# Stepwise mutation of a nanobody against a Panicoideae glutathione S-transferase

A phenylalanine near the N terminus marked the binding site on this glutathione S-transferase from Panicoideae. It lay on a largely helical surface, among other aromatic residues and several charged ones. The binder was a 113-residue nanobody, numbered sequentially along its chain. All structures and binding effects were computed, and only experiments could confirm them.

Target sequence: MARFWAAYIDDKLLSSFLTTSTGKTDEERAEGRRQSSAAAEVLEEALKEYSKGRLFFGGDSVGYVDIVLGGFIPWLRLIDRSTGSKQFDAGMTPLLAAWLEHFGSLDAAKAVMPDLERLVAESDRVL

Starting nanobody: DVQLQASGGGSVQAGGSLRLSCVASQNIGDDYPMGWYRQVPGSQRERVALIYKDDTHYAGSVEGRFTISRDNAKNSIYLQMNNLKPEDSAVYYCRALDSRSYWGQGTQVTVSS

The two are predicted to dock like this:
């Protein structure tokens, strides 16, 4: 399962962020934002299904999908600032908005970084 | 709204095969994950298989026996089910994972011992 969603994020979410950030016209950038919103809704459904009421795609703990999506957080925050609207909006994707708050606070703590590297390696073995 | 129509169910003896089809009412291409789910009365729906472009994923109970595939020219996905077992008996549904899609009507699969 983790490889499937990681591939979706690296393909669909990545391309939508690129179009939003580097589109040549206002129309192209707006299309990128629409695609980003659609991808967020797909990821919201995945989080709902796999977390089973817990915090992360990995359930009670950070899994490989969480790490892959987490790598996009700095870019997501830049887009939020430049557009004046949140990509993981709590009204439309409440689970992702909560996920962003939880995972983002982990990224701010020094003790989390070595554990994240090990989680990535272990997630690859599970796939 | 995209509508999905599942078909190809039926009755079969254990060890047999069936091929399910799911046709989308609109061209959705390969930009969205699609999948097969199944439900036995009184239970929650179980994810059976997913496809996104060339990437696939299967539930452990069906891996090696079931194959999901996609034909974008026909706006369709398929589920080839081999070596069927009585515990595979369920109503099978297909779904596209985007904000515009809904569950299609299911197709019954019944496997006799």

In the starting model, the nanobody's L50, Y52, D55 and H57, all in CDR2, gathered around target F4. Its P33 lay against target Y8, and its L97 against target V42. Salt bridges joined nanobody R47, K53 and R95 to target E49, D11 and E45, respectively. In each round, a script introduced nanobody mutations into the best design so far, termed the incumbent.

## Round 1: L97V

The L97V change seemed to help predicted binding. Leucine at this CDR3 position had touched target V42, whereas valine reached both A38 and V42, and framework Y37 came to rest against target E45. The shorter, branched side chain may have let the loop sit closer to the helix. L97V became the incumbent.

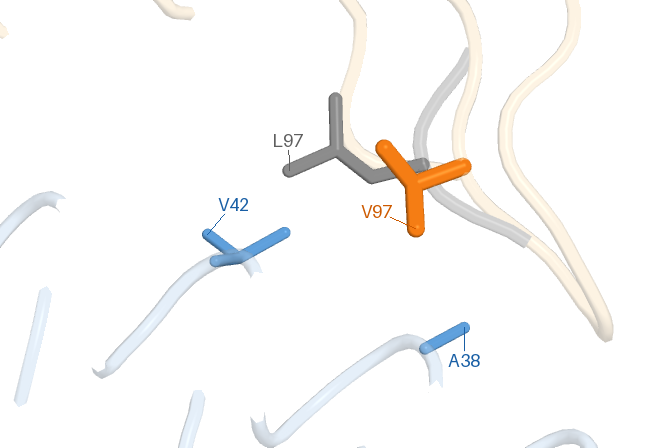
L97V beside target A38 and V42, with the old binder laid onto the new pose; in close-ups the old side chain is gray, the new one orange and target residues blue. Dashes in these pictures mark polar contacts in a single prediction; the text follows the consensus of the predictions, so the two can differ.

## Round 2: H57D

The H57D variant was expected to bind more tightly than the incumbent. In CDR2, histidine had contacted target F4, W5 and Y50 and hydrogen-bonded to E49 and Y50. Aspartate kept the aromatic contacts, added M1 and bonded to W5 and Y50, while the backbone of nanobody G60 bonded to E49. A carboxylate plausibly suited the tryptophan NH and tyrosine hydroxyl, both hydrogen-bond donors. H57D was carried forward.

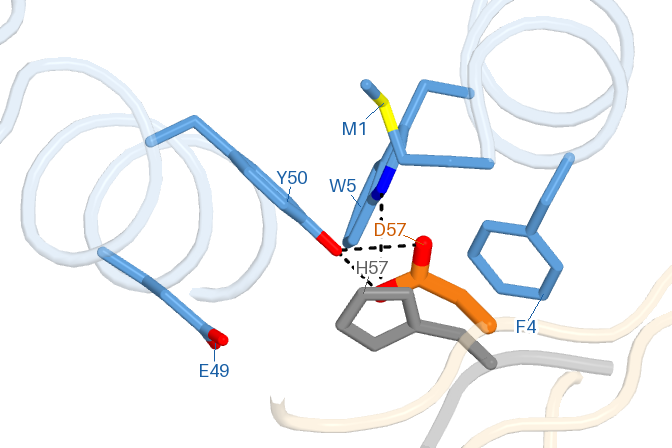
H57D with target M1, F4, W5, E49 and Y50.

## Round 3: R95H

The R95H variant showed much poorer predicted binding. Arginine in CDR3 had formed a salt bridge with target E45, and with histidine the nanobody could not be placed reliably. Being shorter and mostly uncharged, histidine probably could not sustain that pairing. The incumbent was retained.

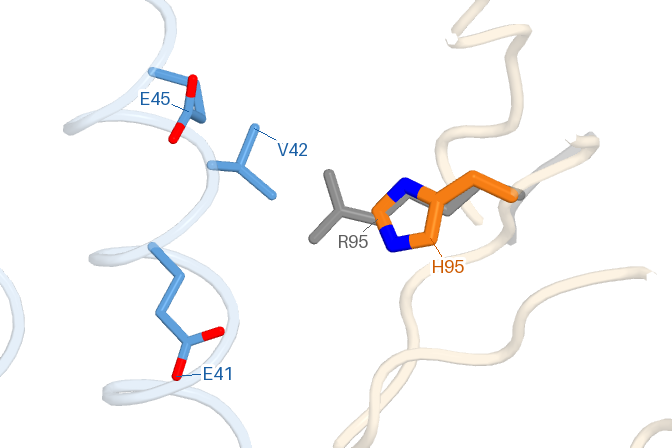
R95H with target E41, V42 and E45.

## Round 4: D57G

Relative to the incumbent, D57G was predicted to bind far worse. Glycine only grazed target M1 and F4 and lost both hydrogen bonds, to W5 and Y50. The pose shifted, and nanobody Y37 parted from target E45. The aspartate side chain thus appeared to help position the whole nanobody, and it was kept.

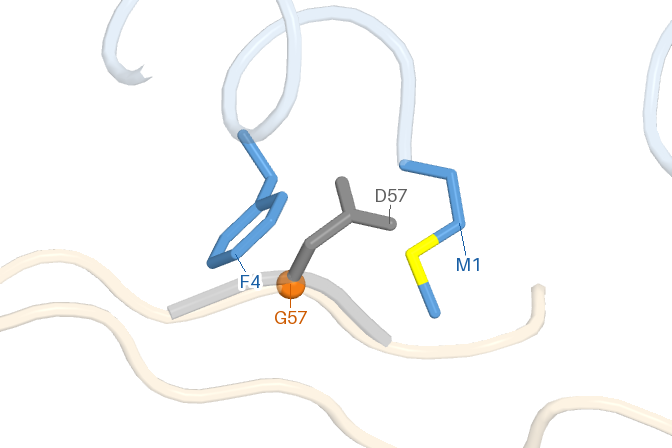
D57G with target M1 and F4, the old binder laid onto the new pose.

## Round 5: D57Y+S99K

The affinity of D57Y+S99K was estimated to be far below that of the incumbent. Nanobody D57 had bonded to target W5 and Y50, and S99 in CDR3 had lain against target R34; the variant yielded no trustworthy pose. Tyrosine may have crowded the aromatic cluster, or lysine may have been repelled by R34. Neither mutation was adopted.

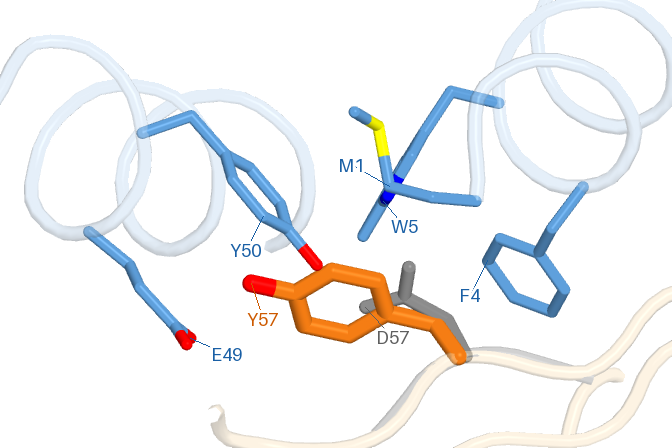
D57Y with target M1, F4, W5, E49 and Y50, the variant laid onto the earlier design's pose.

## Round 6: T56V

T56V was a probable wash in the predictions. Threonine and valine at this CDR2 position both merely brushed target M1 and F4, so exchanging a hydroxyl for a methyl group presumably had little to act on. The incumbent stood.

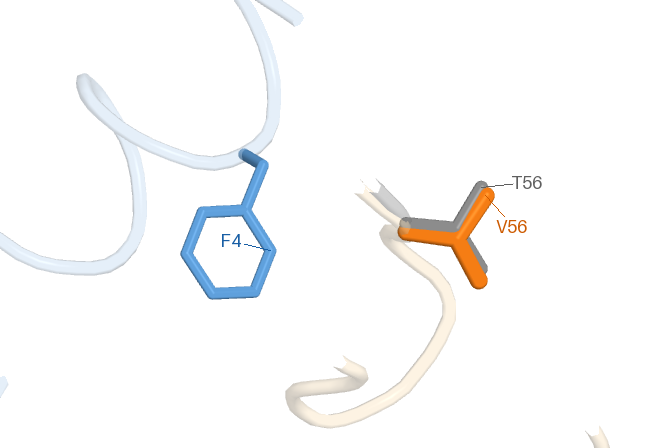
T56V with target F4.

## Round 7: P33L+Y52H

The P33L+Y52H change seemed to help predicted binding greatly. In CDR1, proline had touched target Y8 and K12, whereas leucine spanned F4, Y8 and V42, a nonpolar patch well matched to its side chain. In CDR2, histidine gave up tyrosine's contact with target A7 but kept F4, Y8, K12 and the hydrogen bond to D11. Fuller hydrophobic packing was a plausible explanation, although neither mutation was tested alone. Both entered the incumbent.

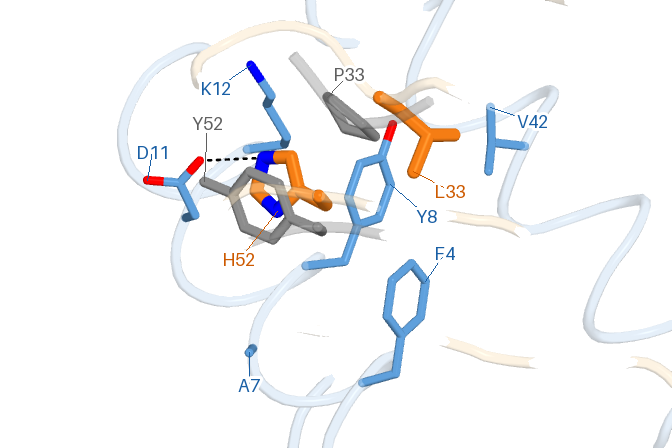
P33L and Y52H with target F4, A7, Y8, D11, K12 and V42.

## Round 8: K53R

The K53R variant was expected to bind about as well as the incumbent. Either basic side chain at this CDR2 position formed a salt bridge with target D11, so the exchange left the chemistry largely intact. Lysine stayed.

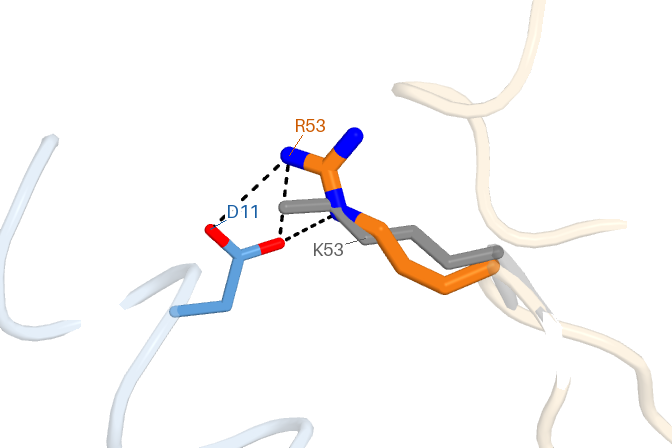
K53R with target D11.

## Round 9: D31N

The D31N variant showed essentially unchanged predicted binding. This CDR1 residue hydrogen-bonded to target K12 through its backbone, which asparagine did equally well. The incumbent kept its aspartate.

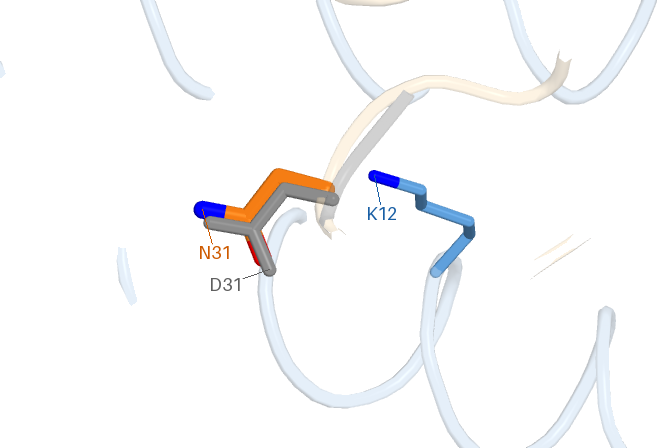
D31N with target K12.

## Round 10: L33V+D57F+Y58F

Relative to the incumbent, L33V+D57F+Y58F was predicted to bind far worse. Valine retained only Y8 of leucine's three target partners. F57 lay against target M1, F4 and Y50 but could not reproduce the hydrogen bonds to W5 and Y50, and position 58 in CDR2 lost a marginal contact with Y50. The losses at 33 and 57 were the likelier causes, and new salt bridges elsewhere did not compensate. The variant was discarded.

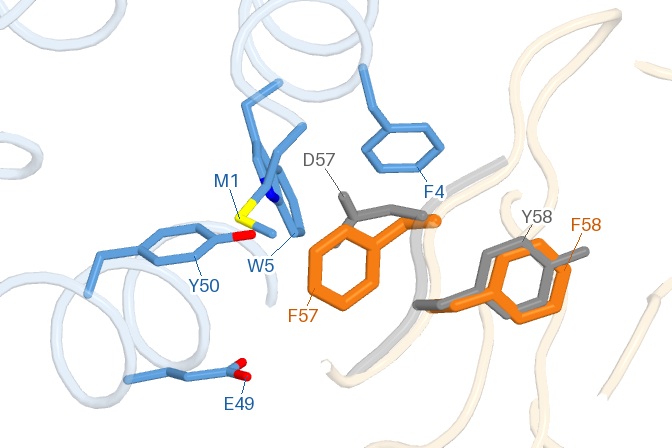
D57F and Y58F with target M1, F4, W5, E49 and Y50.

## Round 11: D31Y+V97A+S99T

The affinity of D31Y+V97A+S99T was estimated to be much lower than that of the incumbent. Y31 kept the backbone bond to target K12 and added a hydrogen bond to Q35. However, A97 no longer reached target V42, and T99 kept only Q35, losing serine's contact with R34 and bond to E31. A weakened CDR3 grip may have been responsible, though no single mutation could be blamed. None was kept.

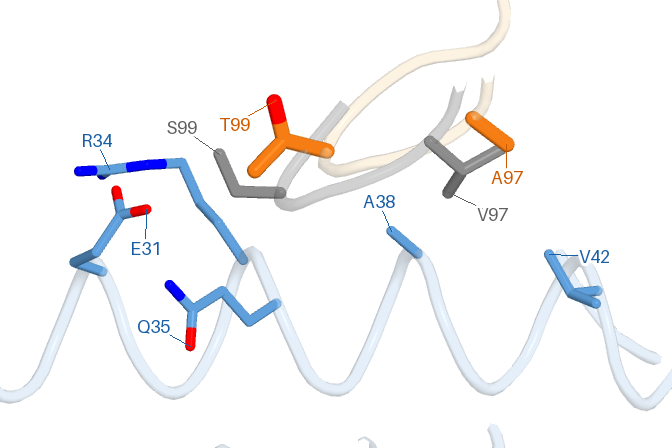
V97A and S99T with target E31, R34, Q35, A38 and V42.

## Round 12: Y32W+L50F+K53R

Y32W+L50F+K53R was a probable improvement in the predictions. Position 32 in CDR1 made no lasting target contact before or after, F50 lay against target F4 and W5 as leucine had, and R53 preserved the bridge to D11. Elsewhere, nanobody D31 and D98 gained salt bridges to target K12, while D57 traded its bond to W5 for one to the M1 backbone. Aromatic packing or indirect loop adjustments may have contributed, but the contacts singled out no mutation. All three were carried forward.

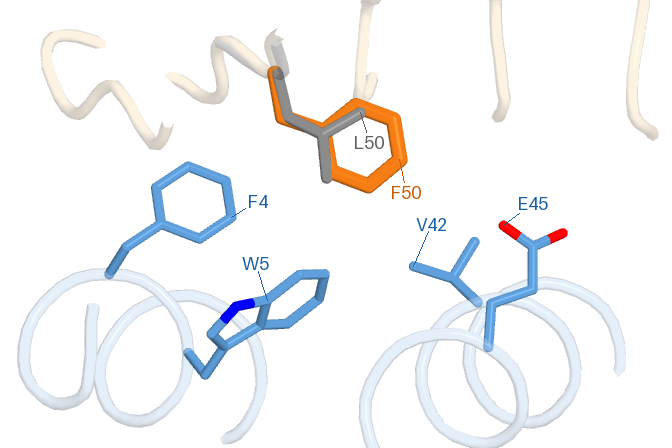
L50F with target F4, W5, V42 and E45.

## Round 13: D98A

The D98A change seemed to do little to predicted binding. Aspartate in CDR3 had bridged to target K12 and bonded to Q35, but also sat near the like-charged E31. Alanine only skimmed Q35 and A38, so lost attraction and relieved repulsion may have roughly cancelled. The incumbent was unchanged.

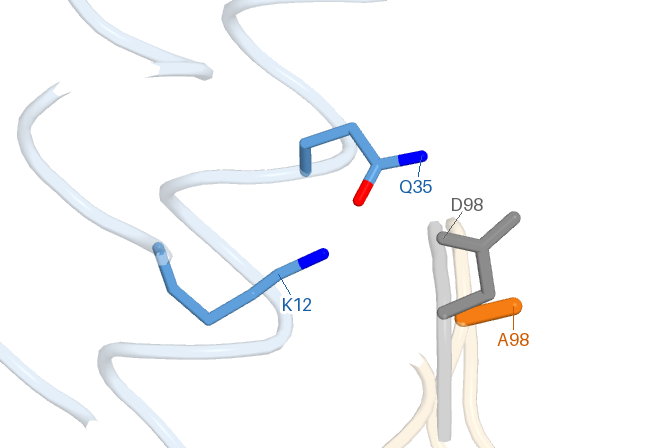
D98A with target K12 and Q35.

## Round 14: F50L+S99Q

The F50L+S99Q variant was expected to match the incumbent in binding. Leucine again covered target F4 and W5, and glutamine replaced serine's hydrogen bond to target E31 with one to R34. Unless the two effects offset each other, phenylalanine at 50 was not essential to the gain in round 12. The incumbent remained.

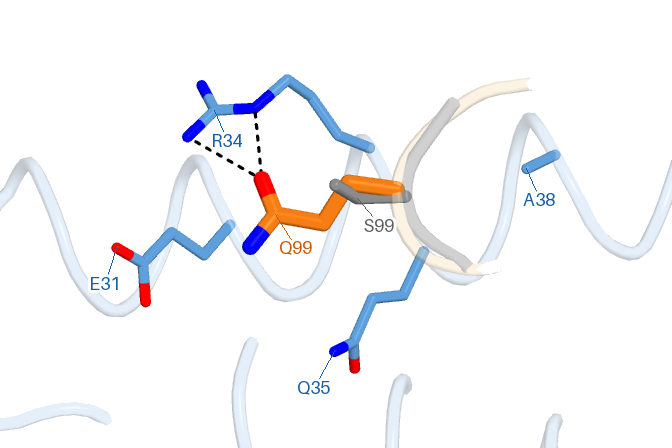
S99Q with target E31, R34, Q35 and A38.

## Round 15: S99T

The S99T variant showed about the same predicted binding as the incumbent. Threonine stayed against target R34 and Q35 but lost the hydrogen bond to E31, which evidently mattered little. This tolerance pointed toward V97A or D31Y as the source of the decline in round 11, albeit in a different background. Serine was retained.

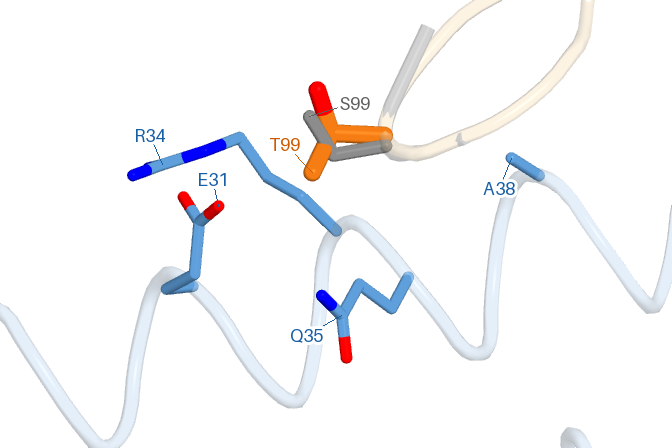
S99T with target E31, R34, Q35 and A38.

## Round 16: L33E+D55F+R95Y

Relative to the incumbent, L33E+D55F+R95Y was predicted to bind far worse. No dependable pose emerged. The mutations put a charge where leucine had met target F4, Y8 and V42, enlarged a CDR2 residue adjoining F4, and removed the salt bridge to E45. Given round 3, losing the arginine might alone have sufficed. The variant was dropped.

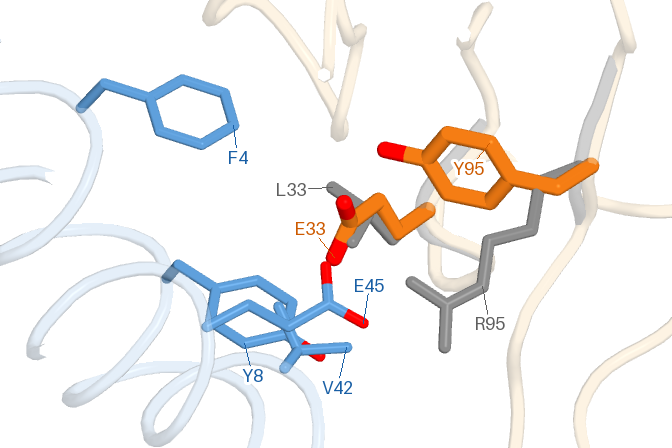
L33E and R95Y with target F4, Y8, V42 and E45, the variant laid onto the earlier design's pose.

## Round 17: D31N+R100Y

The affinity of D31N+R100Y was estimated to be close to that of the incumbent. Asparagine lost the salt bridge to target K12 but kept the backbone bond. In CDR3, R100 had scarcely reached target A38, whereas tyrosine lay against R34 and hydrogen-bonded to it. These changes were either minor or mutually offsetting, and neither was adopted.

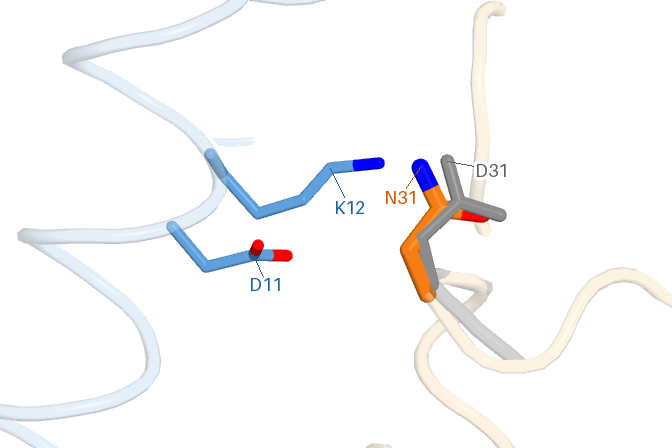
D31N with target D11 and K12.

## Round 18: R53T

R53T was computed to be a probable wash. Threonine lost the salt bridge to target D11 and made no persistent contact of its own. The bridge therefore appeared dispensable, perhaps because water competed for these charges or because nanobody H52 also engaged D11. Arginine stayed in place.

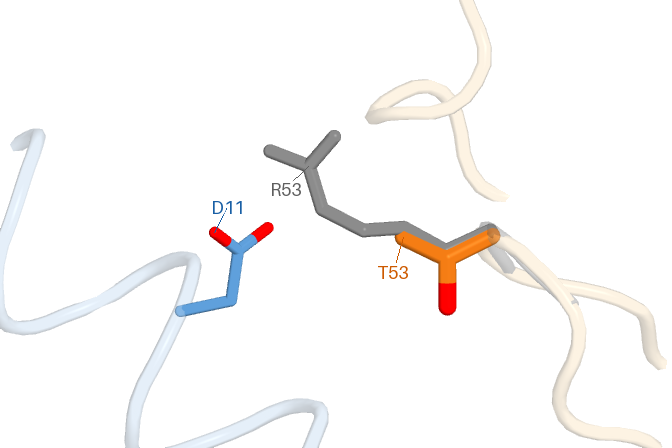
R53T with target D11.

## Round 19: D98Q+S99T

The D98Q+S99T change seemed to leave predicted binding about where it was. Both residues lost their polar bonds, to target K12 and Q35 for position 98 and to E31 for 99, and only brushed the helix, while nanobody V97 regained contact with target A38. As in rounds 13 and 15, this part of CDR3 appeared permissive. The incumbent was kept.

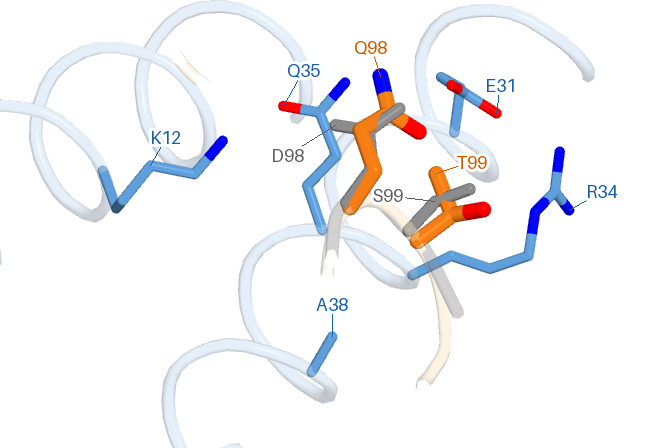
D98Q and S99T with target K12, E31, R34, Q35 and A38.

## The resulting design

The best design was the one from round 12, carrying Y32W+P33L+L50F+Y52H+K53R+H57D+L97V. It was predicted to bind far better than the starting nanobody, and its interface was modelled with confidence.

Final nanobody: DVQLQASGGGSVQAGGSLRLSCVASQNIGDDWLMGWYRQVPGSQRERVAFIHRDDTDYAGSVEGRFTISRDNAKNSIYLQMNNLKPEDSAVYYCRAVDSRSYWGQGTQVTVSS

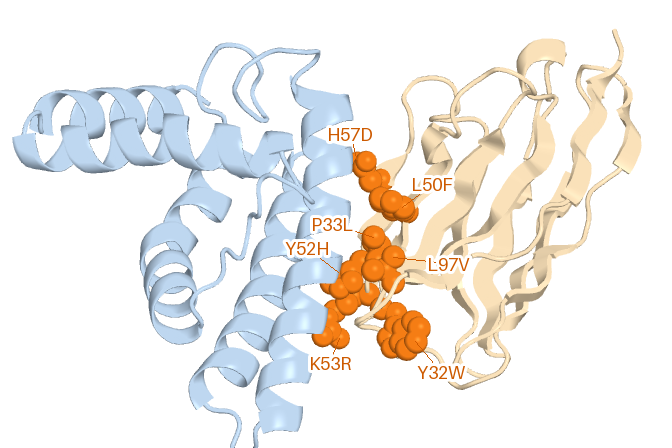
The whole final complex, with the target pale blue, the binder pale orange and side chains that differ from the start as orange spheres.

## What the predictions favored

The predictions favored a hydrophobic center flanked by a few specific polar contacts. At the center, the nanobody had leucine at 33 across target F4, Y8 and V42, leucine or phenylalanine at 50 against F4 and W5, and valine at 97 against V42. Histidine at 52 combined ring packing with a hydrogen bond to target D11, although its benefit was seen only together with L33. The best-supported polar requirements were arginine at 95, paired with target E45, and aspartate at 57, a compact acceptor for target Y50 and either W5 or the M1 backbone.

Nanobody positions 53, 56, 98 and 99 tolerated several substitutions, and 31 accepted asparagine, so not every modelled salt bridge or hydrogen bond was worth preserving. The clearest things to avoid were losing the arginine at 95 and stripping the side chain from 57. On the weaker evidence of combined mutations, the predictions also disfavored large aromatic residues at 57, a smaller aliphatic or an acidic residue at 33, and alanine at 97.